Target, the flagellar protein FliT from Clostridium (possibly one domain of it): MLTLNKYLENFKDITVELTNKLKEEDYDAVDSLMEQRQNIIDNIDKLNYKKQDFTNICKELSLLEYNEELEKTIKEKRAVIKEELSKLVINKSANSSYNRKFYSNSVIFSKKI

Starting design, a 78-residue minibinder: MKIEEILEMLDNIIIYILYFGGGIASISVAKEAFRKIDDDDDDEEIKKKKKYIKLYFSTDAQYFRTRLLRKMAKSEEE

Co-folded model of the target and the binder:
Amino acid sequence: MLTLNKYLENFKDITVELTNKLKEEDYDAVDSLMEQRQNIIDNIDKLNYKKQDFTNICKELSLLEYNEELEKTIKEKRAVIKEELSKLVINKSANSSYNRKFYSNSVIFSKKI
Amino acid sequence: MKIEEILEMLDNIIIYILYFGGGIASISVAKEAFRKIDDDDDDEEIKKKKKYIKLYFSTDAQYFRTRLLRKMAKSEEE
Repeated sequence: MLTLNKYLENFKDITVELTNKLKEEDYDAVDSLMEQRQNIIDNIDKLNYKKQDFTNICKELSLLEYNEELEKTIKEKRAVIKEELSKLVINKSANSSYNRKFYSNSVIFSKKI
Repeated sequence: MKIEEILEMLDNIIIYILYFGGGIASISVAKEAFRKIDDDDDDEEIKKKKKYIKLYFSTDAQYFRTRLLRKMAKSEEE
């Protein structure tokens, strides 16, 4: 079990790396980094520490600034992800509906004759 | 499962994300669909749709954690 200071140092390093991987759009690395970040939070929750020590180390490491940069980067990338999802579905939904209608009309026409 | 049926499932999940914001019901539907279609998807379109759906939900969870940490640290300063 590490000290609070060491866990928060590791948390900073992972936060910076996660931000960089999101900016590079290296999404394969992102899941592992997100899991590592959560594991550090879980380990900190197991420690007995004074709130003042937590706050002081966060200020010393500038954790709020790195965390806010990650937050901004996530917002920007989520907007890009939603836009890509929209592009991926619009024409396919129209095509899928057209294919089903054509298939159904063909069967009905054959049987009526 | 045919490639076209897999794509239709993924398209439905994407439509739920875009119109309803990806609530808990959307997460459950996505998990079930991914469980059913992890067998032979070398199709680039299937890969891309699965990747972006997963990214959408993963970033939502991490964004919540980022905001929670900010509130904890700032309330200590106040």

The site is a largely helical surface of FliT. The binder's third helix runs along it, past the target's Met34, Ile74 and Arg78, while its first helix meets the target's Leu85 and Val89. All structures and binding effects described here are computational predictions, not measurements. Each round edits the binder and compares the result with the incumbent, the best design so far.

## Round 1: Thr66Phe

Problem: The binder's Thr66 hydrogen-bonds to the target's Arg37 and Asn67 and rests against Glu71. What does Thr66Phe do?

Solution: It comes out level in the prediction, and the incumbent stays. Phe66 finds no steady partner, and the binder shifts, gaining contact with the target's Val30 but losing Leu64. The rearrangement may offset the lost bonds.

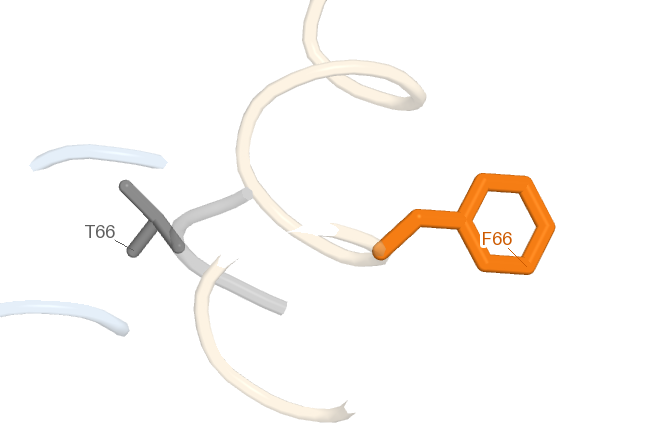
Thr66Phe with the old binder laid onto the new pose, the old side chain gray and the new orange; target residues, blue in close-ups, are too distant to be drawn. Here and below, any dashes link polar atoms that lie close in one sampled model; the text follows the consensus of the predictions, so the two can differ.

## Round 2: Ile14Asn

Problem: Ile14, on the binder's first helix, packs against the target's Leu85 and Val89. How does Ile14Asn fare?

Solution: The variant comes out behind in the prediction and is dropped. It has no reliable placement on the target, plausibly because a polar amide suits these hydrophobic partners poorly.

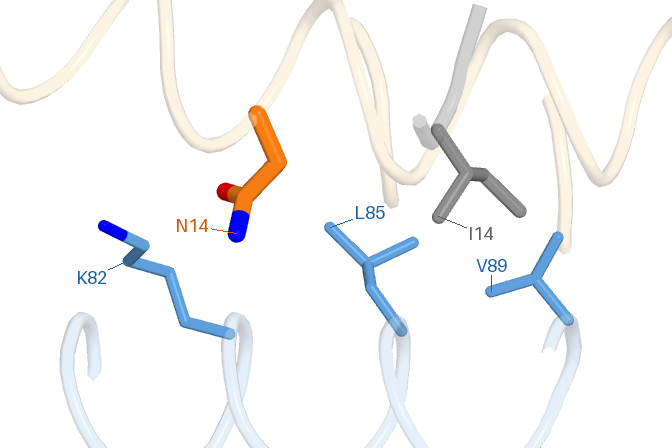
Ile14Asn laid onto the incumbent's pose, with the target's Lys82, Leu85 and Val89.

## Round 3: Thr59Leu

Problem: Thr59, on the third helix, touches and hydrogen-bonds to the target's Arg78. What follows from Thr59Leu?

Solution: The prediction is level, so Thr59 stays. Leu59 lies against the target's Met34, Ile74, Lys77 and Arg78, but hydrogen bonds to Arg78 vanish both here and at the binder's Tyr56. Added packing seems to cancel against lost polar contacts.

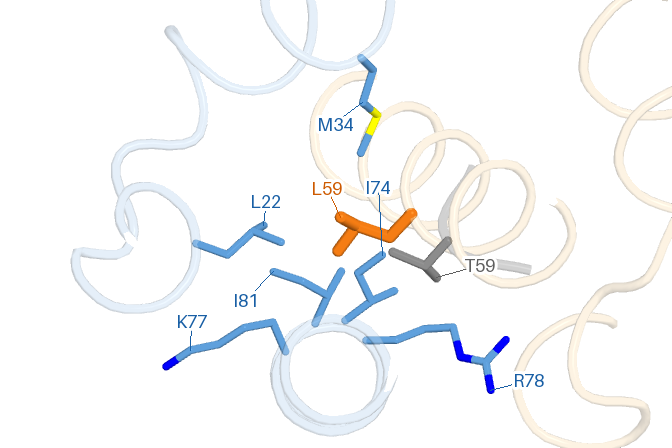
Thr59Leu with the target's Met34, Ile74, Lys77 and Arg78.

## Round 4: Phe34Tyr

Problem: The binder's Phe34, on its second helix, has no lasting contact with the target. Does Phe34Tyr matter?

Solution: It comes out ahead in the prediction and becomes the incumbent. Tyr34 makes no steady contact either. The pose shifts, costing the binder's Lys54 its salt bridge to the target's Asp31, and Thr66 its contacts with the target's Arg37 and Glu71. The contacts do not explain the gain.

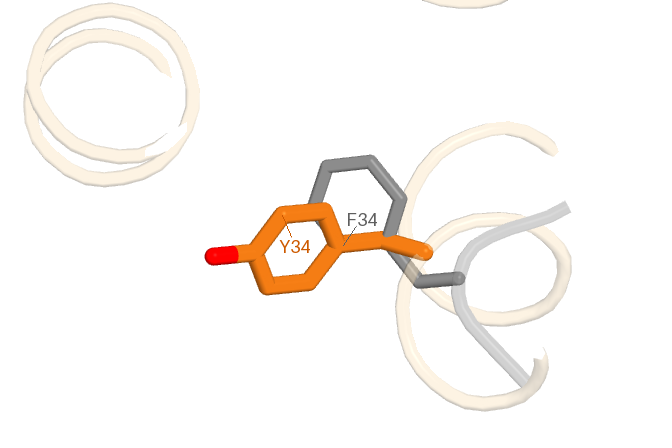
Phe34Tyr, with no target residue near enough to draw.

## Round 5: Ile14Val

Problem: The binder's Ile14 still sits against the target's Leu85 and Val89. What happens with Ile14Val, one carbon smaller?

Solution: The prediction puts it behind, and Ile14 stays. No convincing pose emerges. Since both valine and asparagine fall short, the position probably depends on size or shape as well as hydrophobicity.

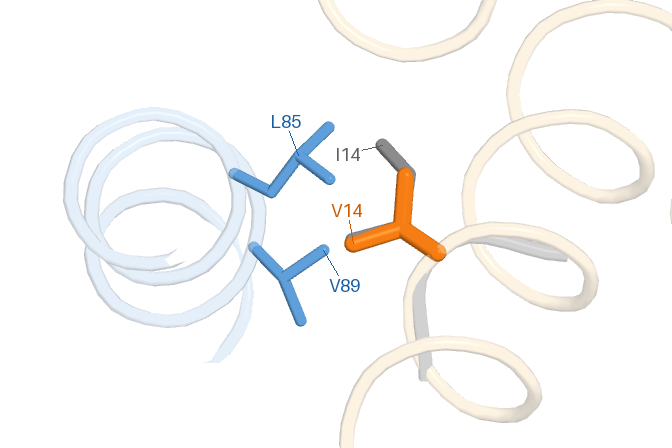
Ile14Val laid onto the incumbent's pose, with the target's Leu85 and Val89.

## Round 6: Asp60Trp

Problem: In the incumbent, Asp60 on the third helix only grazes the target's Arg78. What is the effect of Asp60Trp?

Solution: This edit comes out behind in the prediction and is discarded. The modelled complex is too uncertain to show contacts. A bulky ring may crowd the site, or the negative charge near Arg78 may matter despite the light contact.

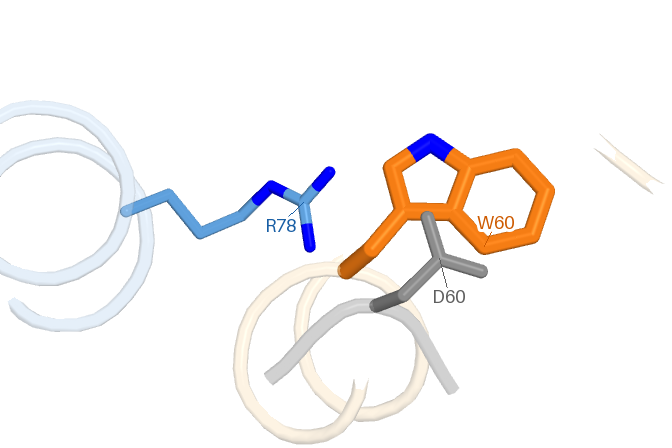
Asp60Trp laid onto the incumbent's pose, with the target's Arg78.

## Round 7: Ile14Leu + Ile53Phe

Problem: The binder's Ile14 meets the target's Leu85 and Val89, and Ile53, on the third helix, just brushes Leu85. How does Ile14Leu + Ile53Phe compare?

Solution: The pair falls behind in the prediction, and neither edit is kept. The binder's placement becomes uncertain. Leucine's different branching or phenylalanine's bulk could disturb the fit around the target's Leu85, but the two cannot be separated.

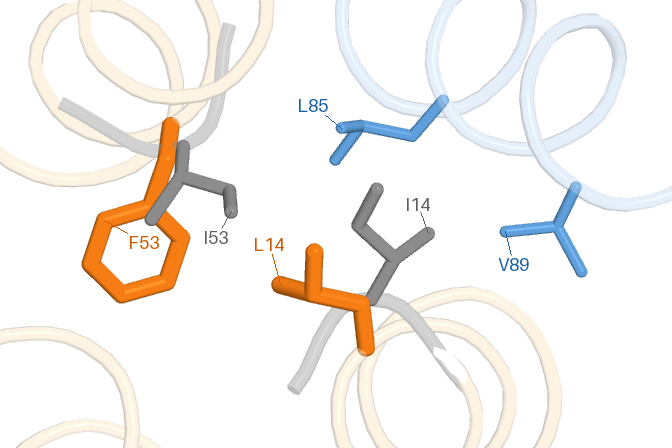
Ile14Leu + Ile53Phe laid onto the incumbent's pose, with the target's Leu85 and Val89.

## Round 8: Leu69Phe

Problem: Leu69, late in the third helix, now lies against the target's Asn67. What does Leu69Phe bring?

Solution: It comes out ahead in the prediction and is carried forward. Phe69 keeps that contact and reaches the target's Phe11, Ile41 and Leu63, so the larger ring probably fills a hydrophobic pocket better. The binder's Lys54 and Thr66 also regain the target's Asp31 and Glu71, respectively.

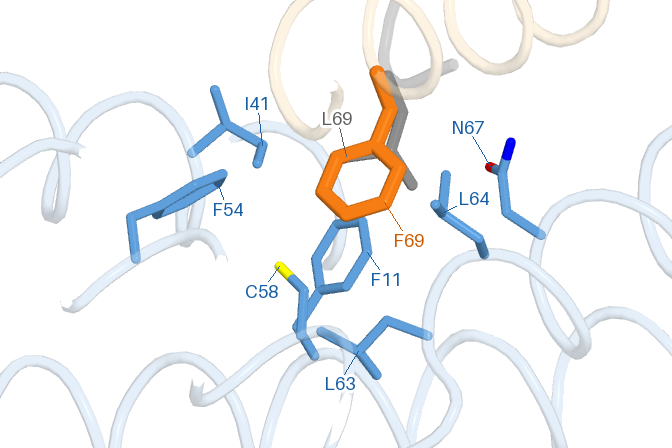
Leu69Phe with the target's Phe11, Ile41, Leu63 and Asn67.

## Round 9: Tyr63Gln

Problem: Tyr63, on the third helix, lies across the target's Glu71, Ile74 and Lys75. Where does Tyr63Gln leave the design?

Solution: Ahead in the prediction, and it takes over as incumbent. Gln63 stays against the target's Ile74 and now touches and hydrogen-bonds to Arg78. A flexible amide may suit this charged neighborhood better than a ring does.

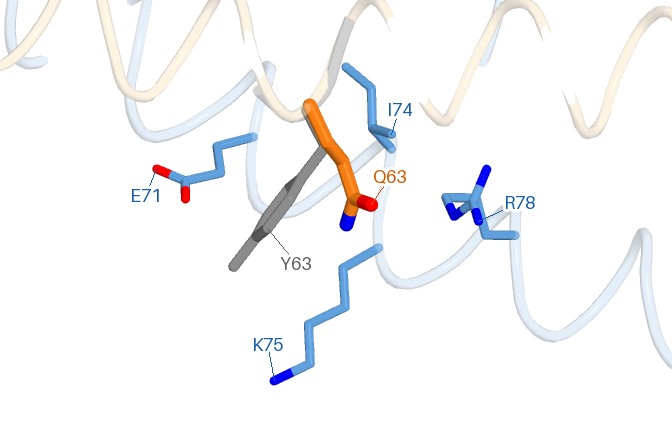
Tyr63Gln with the target's Glu71, Ile74, Lys75 and Arg78.

## Round 10: Gly21Glu + Tyr56Glu

Problem: The binder's Gly21 sits in a loop with no steady target contact. Its Tyr56, on the third helix, hydrogen-bonds to the target's Arg78 and packs against Arg78, Ile81 and Lys82. What comes of Gly21Glu + Tyr56Glu?

Solution: The design comes out far behind in the prediction and is set aside. No dependable pose remains. Glutamate might complement the nearby positive charges, but it lacks the ring's broad packing surface. Replacing glycine could also strain the loop, so neither edit can be singled out.

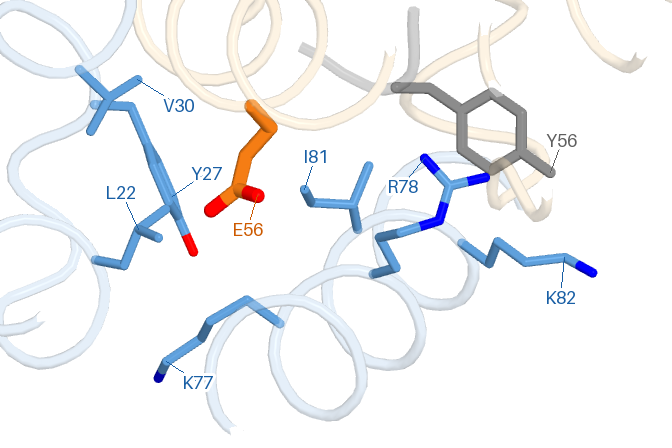
Tyr56Glu laid onto the incumbent's pose, with the target's Arg78, Ile81 and Lys82.

## Round 11: Leu18Phe

Problem: The binder's Leu18, on the first helix, rests on the target's Lys82, Leu85 and Ser86. How does Leu18Phe do?

Solution: In the prediction it comes out behind, so leucine stays. Phe18 touches the same partners, which leaves the loss unexplained, though the rigid ring may fit them less comfortably.

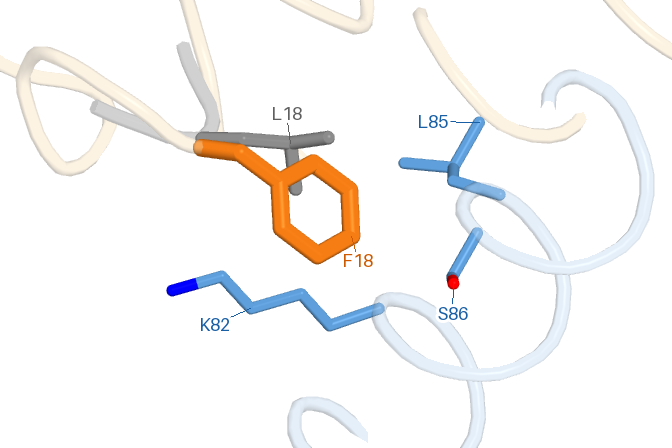
Leu18Phe with the target's Lys82, Leu85 and Ser86.

## Round 12: Ser58Lys

Problem: Ser58, on the third helix, hydrogen-bonds to the target's Asp31. What does Ser58Lys change?

Solution: The two designs come out about even in the prediction, and the incumbent holds. Lys58 forms a salt bridge with the same aspartate, apparently trading one polar link for another of similar worth.

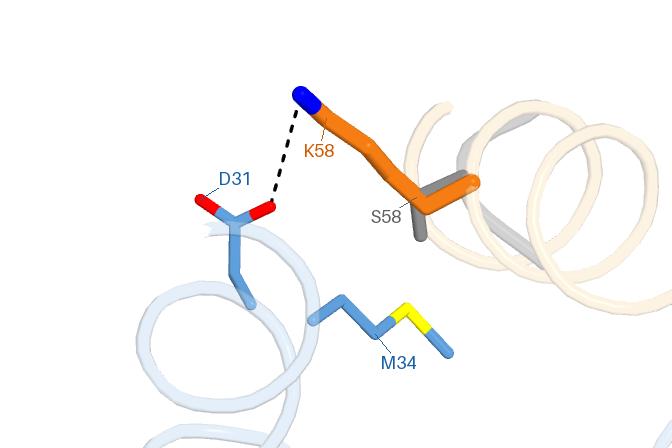
Ser58Lys with the target's Asp31 and Met34.

## Round 13: Arg65Tyr

Problem: Arg65, on the third helix, leans on the target's Gln38. How does Arg65Tyr turn out?

Solution: It comes out level in the prediction and is not kept. Tyr65 packs against the target's Gln38 and Ile41 and hydrogen-bonds to Asp42, while the binder's Gln62 gains hydrogen bonds. Contacts elsewhere with the target's Asp31, Ile81 and Val89 lapse, which may cancel the gains.

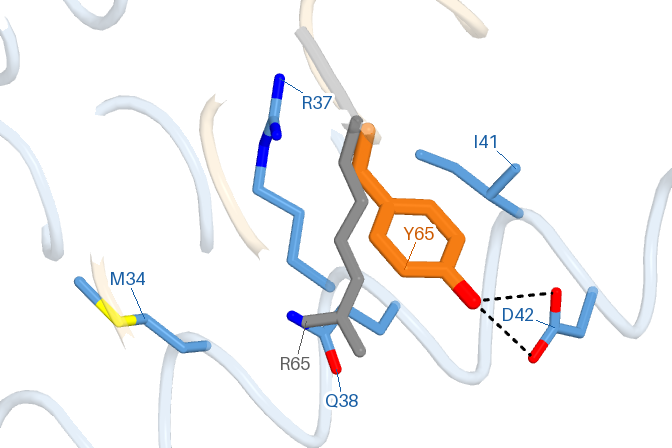
Arg65Tyr with the target's Gln38, Ile41 and Asp42.

## Round 14: Gln62Leu + Thr66Asn

Problem: On the third helix, Gln62 sits among the target's Leu18, Met34 and Ile74. The binder's Thr66 makes a backbone hydrogen bond with the target's Asn67 and touches Leu70 and Glu71. What does Gln62Leu + Thr66Asn do?

Solution: Together they come out ahead in the prediction, and both join the incumbent. Leu62 keeps the same hydrophobic neighbors and probably matches them better. Asn66 hydrogen-bonds to the target's Arg37, Asn67 and Glu71 and packs against Leu70 and Ile74. The binder's Arg67 also gains a salt bridge to the target's Glu71. Either edit, or both, could account for the gain.

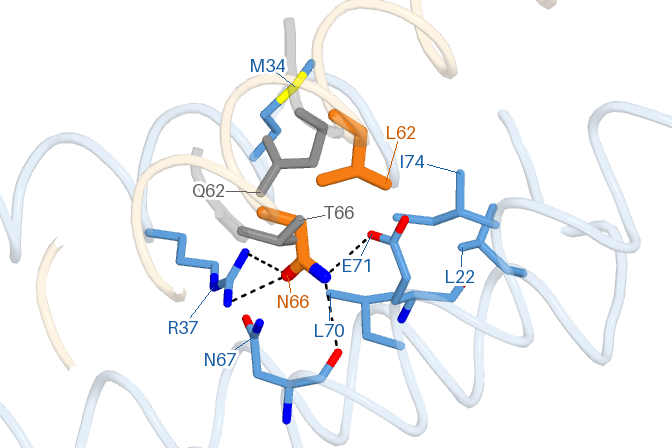
Gln62Leu + Thr66Asn with the target's Met34, Arg37, Asn67, Leu70, Glu71 and Ile74.

## Round 15: Arg35Glu

Problem: Arg35, on the binder's second helix, has no steady target partner. What does reversing its charge with Arg35Glu do?

Solution: The prediction hardly moves, and Arg35 stays. Glu35 also lacks a partner, so the charge here seems to matter little.

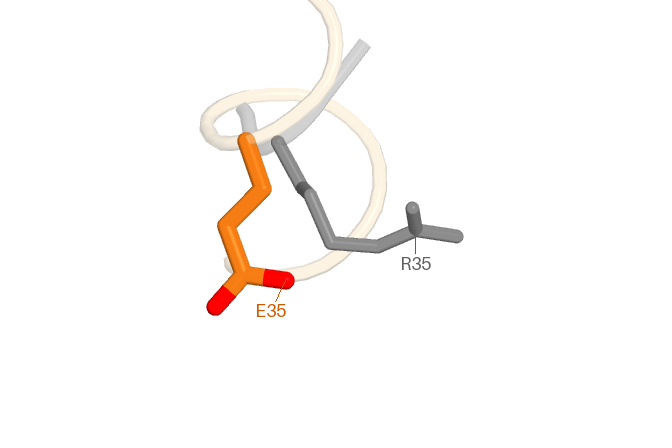
Arg35Glu, with no target residue close enough to draw.

## Round 16: Leu55Ile + Met72Lys

Problem: On the third helix, Leu55 touches the target's Tyr27 and Ile81, and Met72 touches the target's Ile41 and Phe54. How does Leu55Ile + Met72Lys fare?

Solution: The pair comes out level in the prediction, leaving the incumbent in place. Ile55 keeps the same partners. Lys72 retains the target's Phe54 and gives up Ile41 for a salt bridge to Asp45 and a hydrogen bond to Tyr49. This looks like an even exchange, though opposing effects of the two edits remain possible.

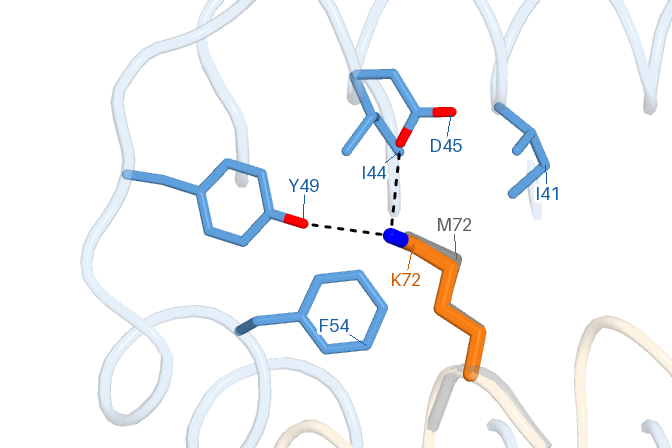
Met72Lys with the target's Ile41, Asp45, Tyr49 and Phe54.

## The overall best

The best design carries Phe34Tyr + Gln62Leu + Tyr63Gln + Thr66Asn + Leu69Phe. It comes out far ahead of the start in the prediction, with a confidently modelled interface.

Final sequence: MKIEEILEMLDNIIIYILYFGGGIASISVAKEAYRKIDDDDDDEEIKKKKKYIKLYFSTDALQFRNRLFRKMAKSEEE

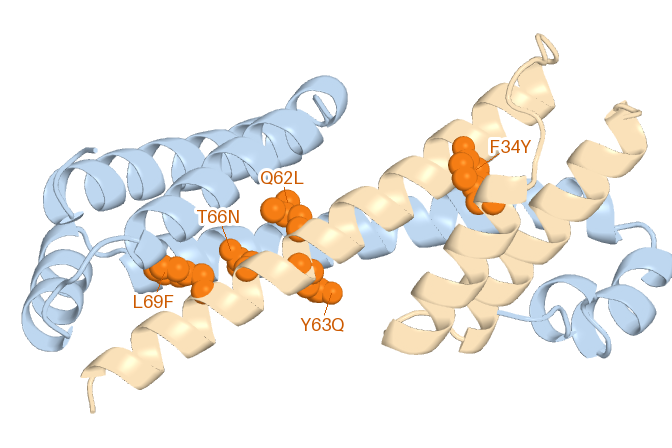
The whole final complex, target pale blue and binder pale orange, with side chains that differ from the start as orange spheres.

## What the target wants

The predictions favor a long helix whose side chains match alternating hydrophobic and polar patches. Binder position 69 does better with phenylalanine, reaching the target's Phe11, Ile41 and Leu63. Leucine at 62, facing the target's Met34 and Ile74, is favored together with a hydrogen-bonding asparagine at 66. Glutamine is preferred to tyrosine at 63, although its bond to the target's Arg78 is absent from the final model. The binder's Tyr56, Thr59 and Asp60 surround that arginine, and Tyr34 is favored for reasons the contacts leave open.

On the first helix, the predictions favor keeping the aliphatic Ile14 and Leu18 against the target's Leu85. They count against a smaller or polar residue at 14, phenylalanine at 18 and tryptophan at 60, as well as the pairs Ile14Leu + Ile53Phe and, most strongly, Gly21Glu + Tyr56Glu. Positions 35, 58, 59 and 65 tolerate the edits tried, and new contacts alone, even salt bridges, do not ensure better predicted binding.